# Shaping a minibinder for a DUF3168 domain-containing protein

The target is a DUF3168 domain-containing protein, possibly a single domain of it. Its site combines a threonine-rich helix, a short strand and neighboring loops.

Target sequence: MTATVTELKTGLQTRLATITNLRAFAQQPDQVNPSIGGLAWPTLESITYHGAMGRGLVTHVFTVSVIVGRAAERTSQNLLDTYLSYDSGIRAAIEADQTLGGYAQTLIVEEASNISTVDANDTTYLTVDFRVVVYA

Starting minibinder, 90 residues: GMIYVDIMEILSEDEKNGVAVYLEDLSLIKEVIEKALKRFEEKGYEPTVIPTNSGFNISAKFDTDEAKEILEEIAKEFGLEMDLQHQILN

Here is the predicted structure of the unmutated complex.
């Protein structure tokens, strides 16, 4: 049984929720307000229904978007560094259960990218994206 | 203090709904988990609770309006202000 996109999204939310003070959603929230720390959610970018030589594996590419916090706050810069840590950051939290609670065969977090700022509601936020490839 | 409640409603009949709970006061996590589990079980649900570093997630086939009421009552009991969001996934 191939997991649904919704099951994969909820699995990703659960992995993200293991990070201290990261408010994790299964999809983009209606409002972007940093609260206890950063915000994160997955967005499905693509599905490859039939991988080369693969049988029964469906490749899902997700972007995990992270709003770290207000760019002007020193705590946001420290938090960004924490999220980027190979051993203890977002990659590590997601890969700590590569099956996403049994929904996936495996996954990898390929890269962090788009480390930048975004302006919203007269506020500048630090952002980062993580590319997550899920084989389900 | 604040309690953040994010309800994840899944419209597929075979899927459990989820609620993610985050607390500003981390010392309350165990008590809030115990109250939430008890209240969900009293309503006849079979909740699975996954503790997190800032709170917990609950997964069960619960009615989302009822889950909101349960968490609102818990927030009042602990003197917490609740920030609720509700997402619907297909």
């Amino acid at each position: 049984m191939t997991a649904t996109v919704t099951e994969l999204k909820t699995g990703l939310q659960t992995r993200l929720a293991t990070i201290t003070n990261l408010r994790a959603f299964a999809q983009q929230p209606d409002q972007v307000n940093p609260s206890i720390g950063g915000l994160a959610w997955p967005t499905l970018e693509s599905i490859t229904y039939h991988g080369a030589m693969g049988r029964g594996l469906v490749t899902h590419v997700f972007t995990v978007s992270v709003i770290v916090g207000r760019a002007a706050e020193r705590t946001s810069q420290n938090l960004l560094d924490t999220y980027l840590s190979y051993d203890s950051g977002i990659r590590a939290a997601i890969e700590a259960d590569q099956t996403l609670g049994g929904y996936a065969q495996t996954l990898i977090v390929e890269e962090a990218s788009n480390i930048s700022t975004v302006d919203a509601n007269d506020t500048t936020y630090l952002t980062v994206d993580f590319r997550v490839v899920v084989y389900a | 203090g604040m309690i953040y409640v994010d309800i994840m409603e899944i419209l597929s009949e075979d899927e459990k709904n989820g609620v993610a709970v985050y607390l500003e006061d981390l010392s309350l996590i165990k008590e809030v988990i115990e109250k939430a589990l008890k209240r969900f079980e009293e309503k006849g649900y079979e909740p699975t609770v996954i503790p997190t570093n800032s709170g917990f997630n609950i997964s069960a086939k619960f009615d989302t309006d009822e889950a909101k009421e349960i968490l609102e009552e818990i927030a009042k009991e602990f003197g917490l202000e609740m920030d609720l969001q509700h997402q619907i996934l297909n």

All structures and outcomes here are predicted rather than measured, so real binding may differ. Each mutant is compared with the reference, the best design so far, which is initially the starting sequence. Target residues are always labelled as such; all others belong to the binder.

## Mutant 1

Problem: What follows from changing isoleucine 10 to serine, alanine 20 to serine and threonine 52 to phenylalanine?

Solution: The combination is computed to be unfavorable. In the reference, loop residue Ile10 rests on target Thr6, while strand residues Ala20 and Thr52 graze target Gln13 and meet target Ala17, respectively. The mutant cannot be placed reliably, so its contacts offer no explanation.

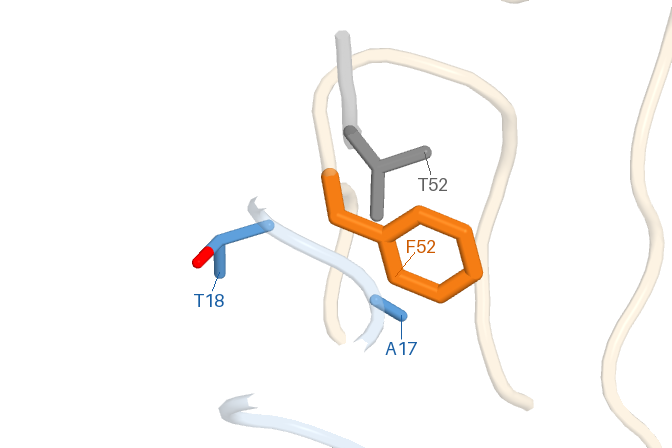
Threonine 52 to phenylalanine, with the old side chain gray, the new one orange, and target Ala17 and Thr18 blue. The close-ups each come from a single predicted structure, whose polar contacts are dashed; a bond that most other predictions lack is treated as absent in the text.

## Mutant 2

Problem: How do glutamate 24 to arginine, isoleucine 88 to leucine and leucine 89 to phenylalanine fare?

Solution: They are computed to be unfavorable. Glu24 only brushes target Ile36, Ile88 hydrogen-bonds through its backbone to target Gln27, and Leu89 nestles against target Thr6, Ala26 and Gln27. A rigid ring may fit there less well, although the new arrangement is uncertain.

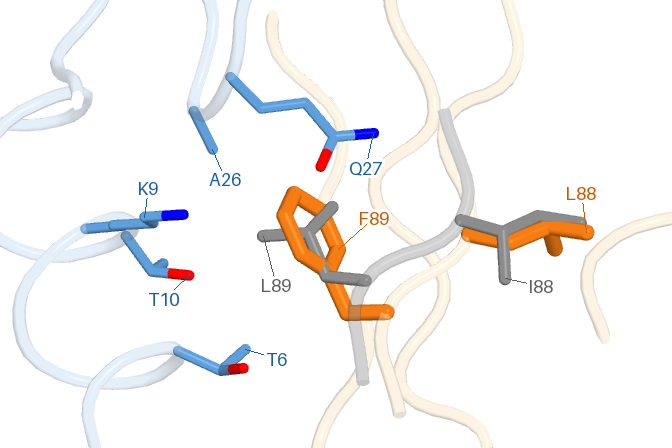
Leucine 89 to phenylalanine and isoleucine 88 to leucine, near target Thr6, Ala26 and Gln27.

## Mutant 3

Problem: What comes of tyrosine 4 to methionine, tyrosine 22 to phenylalanine and glutamine 87 to valine?

Solution: The computed effect is strongly unfavorable. Tyr4 lies against target Arg23, Ser35 and Ile36. Tyr22 hydrogen-bonds to the target backbone at Ala24, as Gln87 does at target Ala26 and Gln27. Phenylalanine and valine side chains cannot form those bonds, which may explain why no dependable complex emerges.

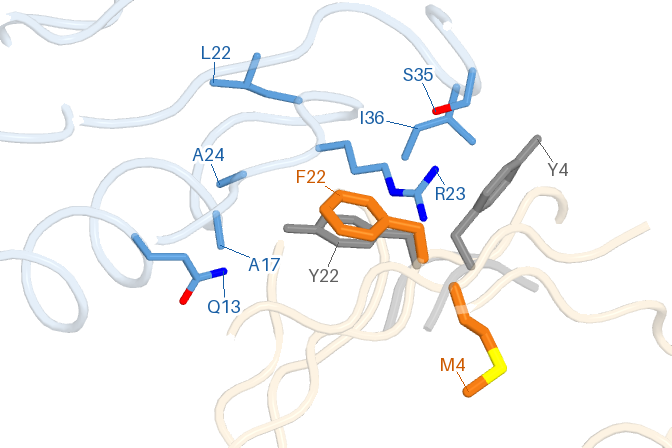
Tyrosine 22 to phenylalanine and tyrosine 4 to methionine, overlaid on the reference near target Arg23, Ala24 and Ile36.

## Mutant 4

Problem: What happens with tyrosine 22 to isoleucine, aspartate 83 to glutamate and isoleucine 88 to serine?

Solution: This mutant is computed to be highly unfavorable, and its placement is unresolved. It removes the Tyr22 ring from target Arg23 and Ile36 and lengthens the acid at 83, possibly straining a salt bridge to that arginine. Serine could in principle keep the backbone bond at 88.

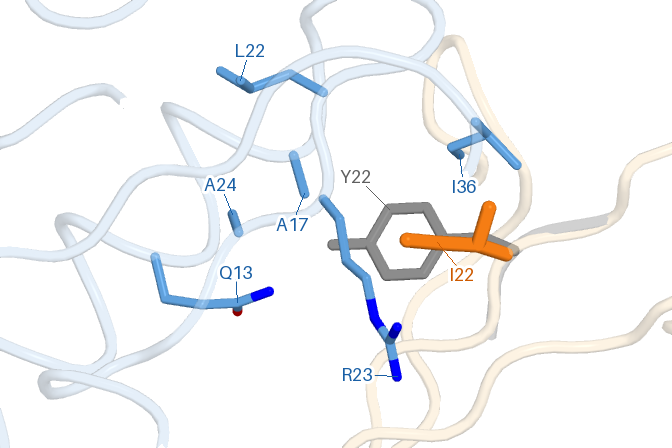
Tyrosine 22 to isoleucine, overlaid on the reference beside target Arg23, Ala24 and Ile36.

## Mutant 5

Problem: How does the design respond to aspartate 6 to methionine, alanine 20 to threonine and asparagine 53 to leucine?

Solution: Very unfavorably, by computation. Asp6, on the first strand, forms a salt bridge with target Arg23, while loop residue Asn53 hydrogen-bonds to target Thr18 and Thr20. Nonpolar replacements presumably forfeit these links, and threonine adds bulk near target Gln13. No clear binding arrangement is predicted.

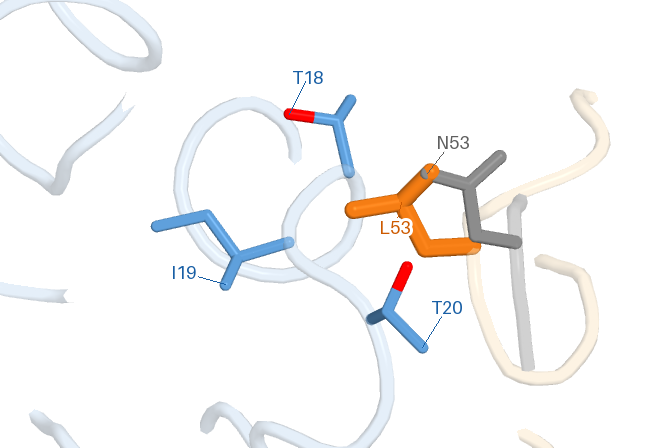
Asparagine 53 to leucine, superimposed on the reference near target Thr18, Ile19 and Thr20.

## Mutant 6

Problem: What do tyrosine 22 to isoleucine, isoleucine 50 to methionine and asparagine 57 to glutamate do?

Solution: Together they are computed to be strongly unfavorable. Ile50 only skims target Thr14, but Tyr22 and Asn57 hydrogen-bond to target Ala24 and Gln13, respectively. Losing the ring and trading an amide for an acid could both matter, though the new contacts cannot be trusted.

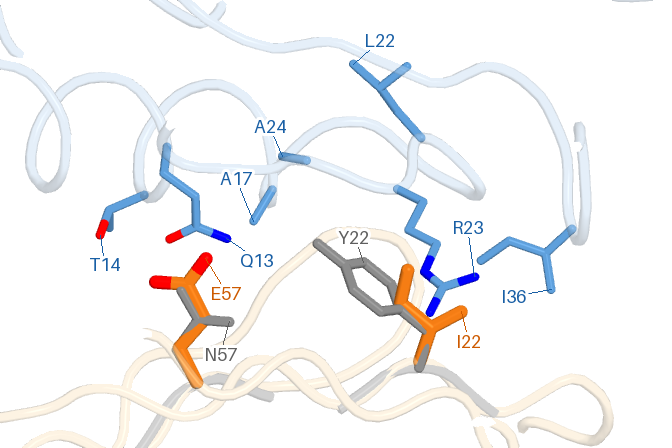
Tyrosine 22 to isoleucine and asparagine 57 to glutamate, overlaid on the reference near target Gln13 and Arg23.

## Mutant 7

Problem: What results from glutamate 13 to proline, threonine 52 to leucine and asparagine 57 to alanine?

Solution: The computed result is unfavorable, with no settled position on the target. Alanine cannot keep the Asn57 bond to target Gln13, and leucine enlarges the side chain facing target Ala17. Binder Glu13 has no lasting target contact, but proline might distort its loop.

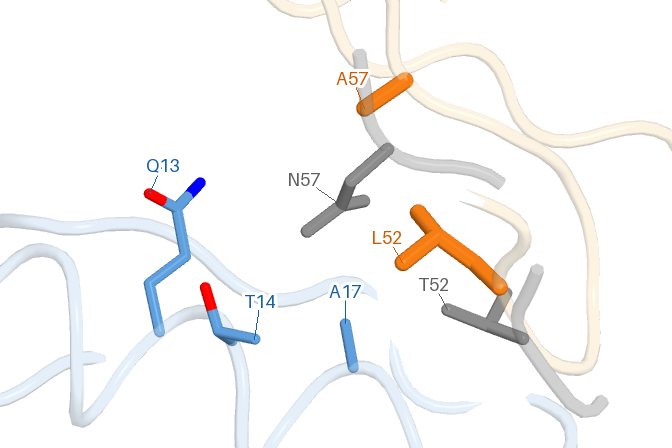
Threonine 52 to leucine and asparagine 57 to alanine, beside target Gln13, Thr14 and Ala17.

## Mutant 8

Problem: How do threonine 52 to methionine, aspartate 83 to tryptophan and leucine 89 to threonine fare?

Solution: The set is computed to be highly unfavorable. Tryptophan removes a charge paired with target Arg23, threonine offers less nonpolar surface to target Thr6 and Ala26, and methionine lengthens the side chain near target Ala17. With the mutant's placement uncertain, any could contribute.

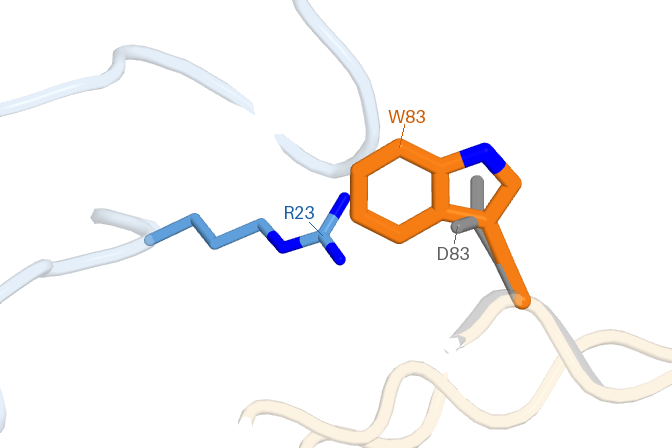
Aspartate 83 to tryptophan, superimposed on the reference beside target Arg23.

## Mutant 9

Problem: What comes of glycine 18 to valine, threonine 52 to phenylalanine and serine 54 to asparagine?

Solution: This mutant is computed to be favorable and becomes the reference. Where Thr52 meets only target Ala17, Phe52 spans target Thr14, Ala17 and Thr18, whose methyl groups plausibly suit a broad ring. Ile50 also settles against target Thr14.

Asn54 keeps serine's hydrogen bonds to target Asn21 and adds contact with target Thr20. Val18 makes no steady contact but might stabilize its strand. Meanwhile, Asn53 loses its bond to target Thr18, and Asn90 its bond to target Thr6. No single replacement can take the credit.

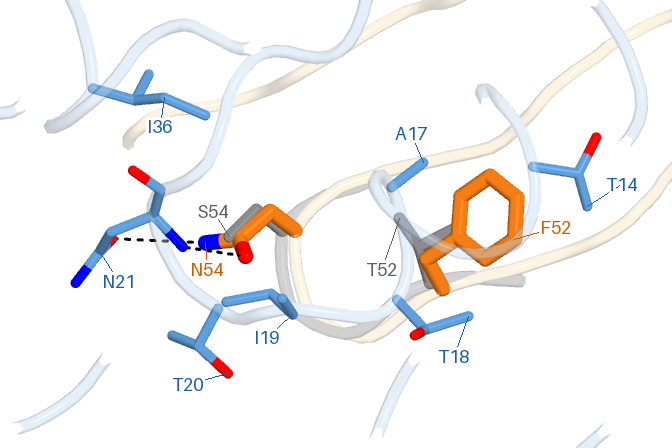
Serine 54 to asparagine and threonine 52 to phenylalanine, near target Thr14, Ala17, Thr18 and Asn21.

## Mutant 10

Problem: What happens with isoleucine 10 to serine, alanine 20 to serine and glutamine 85 to asparagine?

Solution: The computed effect is strongly favorable, and all three replacements enter the reference. The Ser20 hydroxyl turns a glancing contact with target Gln13 into a hydrogen bond. Ser10 largely releases target Thr6, while Glu15 gains contact there and bonds to target Thr4. Asn85 stays against target Phe25, and Asn54 and Gln87 each give up a bond to the target backbone.

This design contains every replacement from the unfavorable mutant 1. Their value therefore appears to depend on the accompanying residues at 18, 54 or 85.

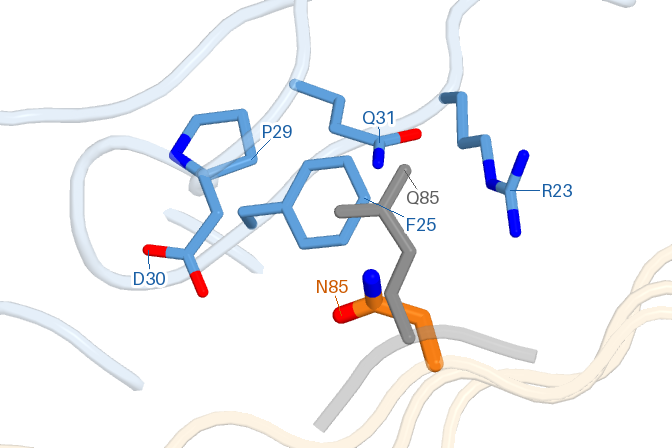
Glutamine 85 to asparagine, beside target Arg23, Phe25 and Pro29.

## Mutant 11

Problem: What follows from aspartate 6 to glutamate, asparagine 54 to tyrosine and isoleucine 88 to glutamate?

Solution: These are computed to be very unfavorable, leaving no reliable complex. Glutamate keeps the charge of Asp6, but its extra length may spoil the fit against target Arg23 and Phe25. Tyrosine could crowd the target loop that Asn54 lightly touches, and Glu88 adds charge near target Gln27.

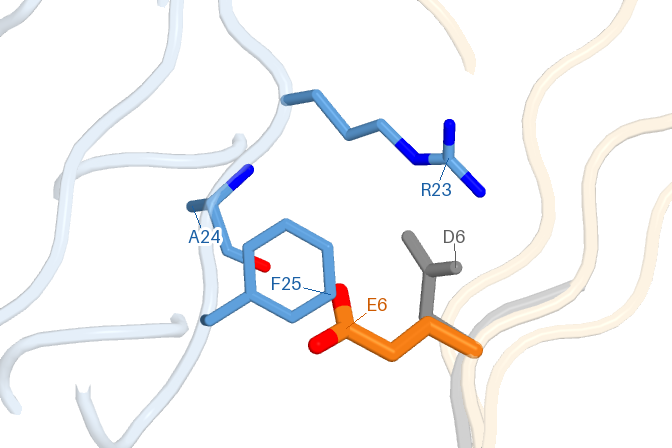
Aspartate 6 to glutamate, overlaid on the reference near target Arg23 and Phe25.

## Mutant 12

Problem: What do aspartate 6 to glutamate, tyrosine 22 to arginine and asparagine 57 to glycine do?

Solution: Computation finds them strongly unfavorable, with the binder's position unclear. Arg22 may repel target Arg23, whose salt-bridge partner at 6 also changes. Glycine removes the amide that bonds to target Gln13 and Thr14 and might loosen the fourth strand.

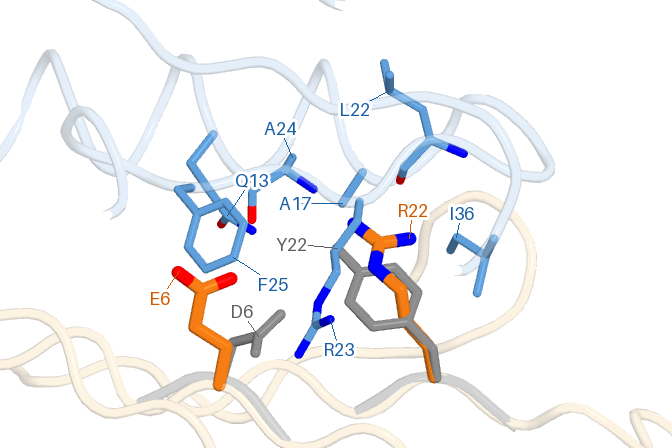
Tyrosine 22 to arginine and aspartate 6 to glutamate, overlaid on the reference near target Arg23, Phe25 and Ile36.

## Mutant 13

Problem: How do methionine 8 to aspartate, glutamate 15 to leucine and isoleucine 50 to tyrosine fare?

Solution: The trio is computed to be highly unfavorable. Aspartate would put charge where Met8 covers target Gln13, Phe25 and Ala26. Leucine removes a like charge near target Glu7 but sacrifices the bond to target Thr4, and tyrosine may crowd target Thr14. Without a dependable complex, these remain inferences.

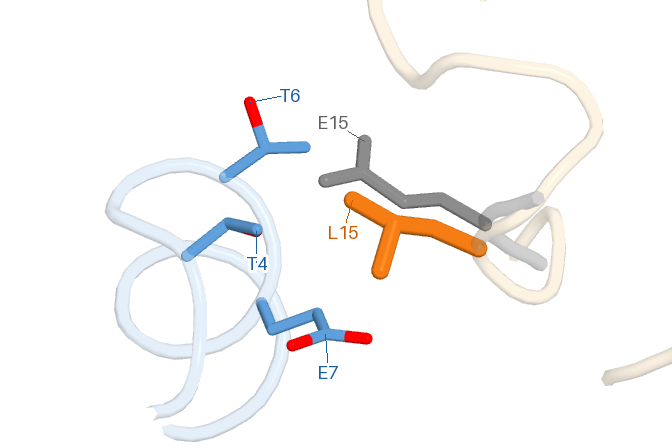
Glutamate 15 to leucine, superimposed on the reference near target Thr4, Thr6 and Glu7.

## Mutant 14

Problem: What results from tyrosine 22 to tryptophan, phenylalanine 52 to asparagine and asparagine 53 to serine?

Solution: The outcome is computed to be strongly unfavorable. Trp22 still lies against target Arg23 and Ile36 but lacks tyrosine's bond to target Ala24. Asn52 retains target Ala17 while losing target Thr18, and Ser53 no longer bonds to target Thr20. Tyr4 also leaves target Ser35. These losses seem to outweigh a restored bond from Asn54 to the backbone of target Asn21.

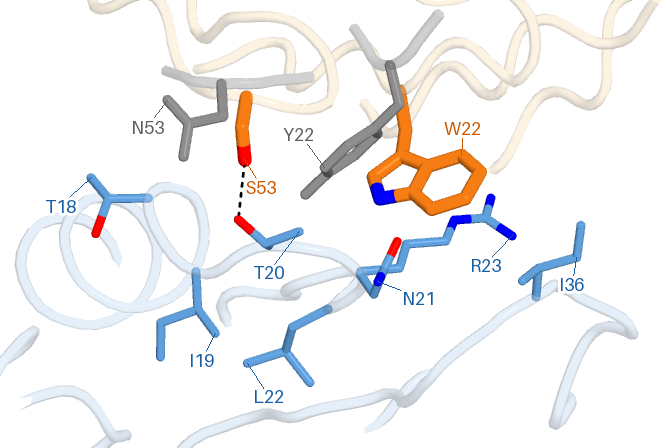
Tyrosine 22 to tryptophan and asparagine 53 to serine, near target Thr20, Arg23 and Ile36.

## Mutant 15

Problem: How does the design respond to asparagine 54 to arginine, glutamine 87 to phenylalanine and leucine 89 to valine?

Solution: Its computed response is very unfavorable, and the new contacts are uncertain. Phenylalanine cannot reproduce the Gln87 bonds to the backbone of target Ala26 and Gln27. Valine may fall short of target Thr6, while arginine adds bulk and charge near target Asn21.

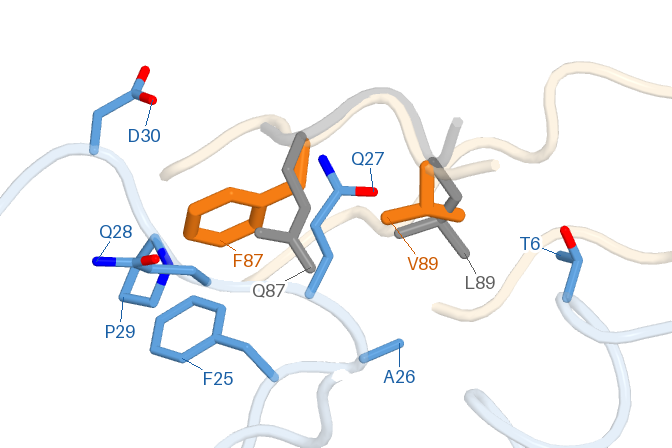
Glutamine 87 to phenylalanine and leucine 89 to valine, overlaid on the reference near target Thr6, Phe25 and Gln27.

## Mutant 16

Problem: What comes of aspartate 6 to asparagine, methionine 8 to asparagine and serine 20 to phenylalanine?

Solution: The mutant is computed to be strongly unfavorable and cannot be docked convincingly. Asn6 lacks the charge that pairs with target Arg23, Asn8 offers less nonpolar surface to target Phe25 and Ala26, and Phe20 has no hydroxyl for target Gln13. Each loss may contribute.

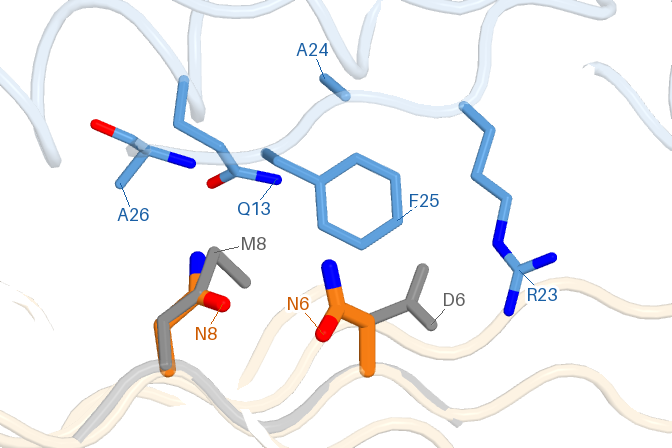
Methionine 8 to asparagine and aspartate 6 to asparagine, overlaid on the reference near target Gln13, Arg23 and Phe25.

## What this target wants from a binder

The best design is mutant 10, which also carries the replacements of mutant 9 and is computed to be far more favorable than the start.

Final sequence: GMIYVDIMESLSEDEKNVVSVYLEDLSLIKEVIEKALKRFEEKGYEPTVIPFNNGFNISAKFDTDEAKEILEEIAKEFGLEMDLNHQILN

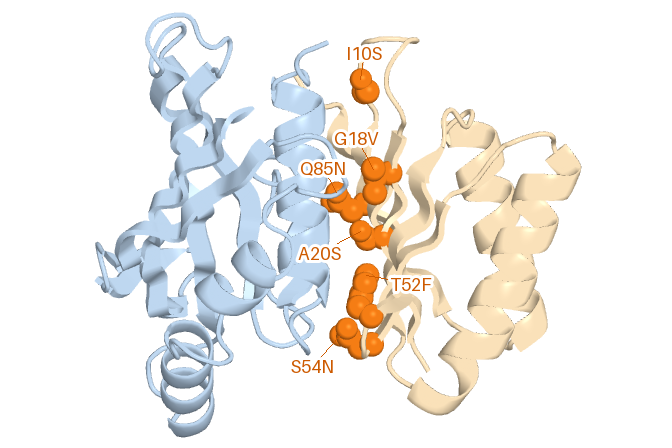
The whole final complex, with the target pale blue, the binder pale orange and side chains that differ from the start as orange spheres.

The confidently predicted interface favors aspartates at 6 and 83 to pair with target Arg23, and tyrosines at 4 and 22 to cover that arginine and target Ile36. Tyr22 and Gln87 bond to the target backbone, while Met8 and Leu89 supply nonpolar surface around target Ala26.

Along the target helix, the predictions favor nonpolar Val18, Ile50 and Phe52 against threonines and alanine, with small polar Ser20 and Asn57 bonding to target Gln13. Glu15 and Asn53 add hydrogen bonds at either end.

The predictions disfavor combinations that neutralize or lengthen the aspartates, replace Tyr22, or remove the amides at 57 and 87. Because every mutant changes several residues, these preferences apply to sets of replacements more securely than to any one alone.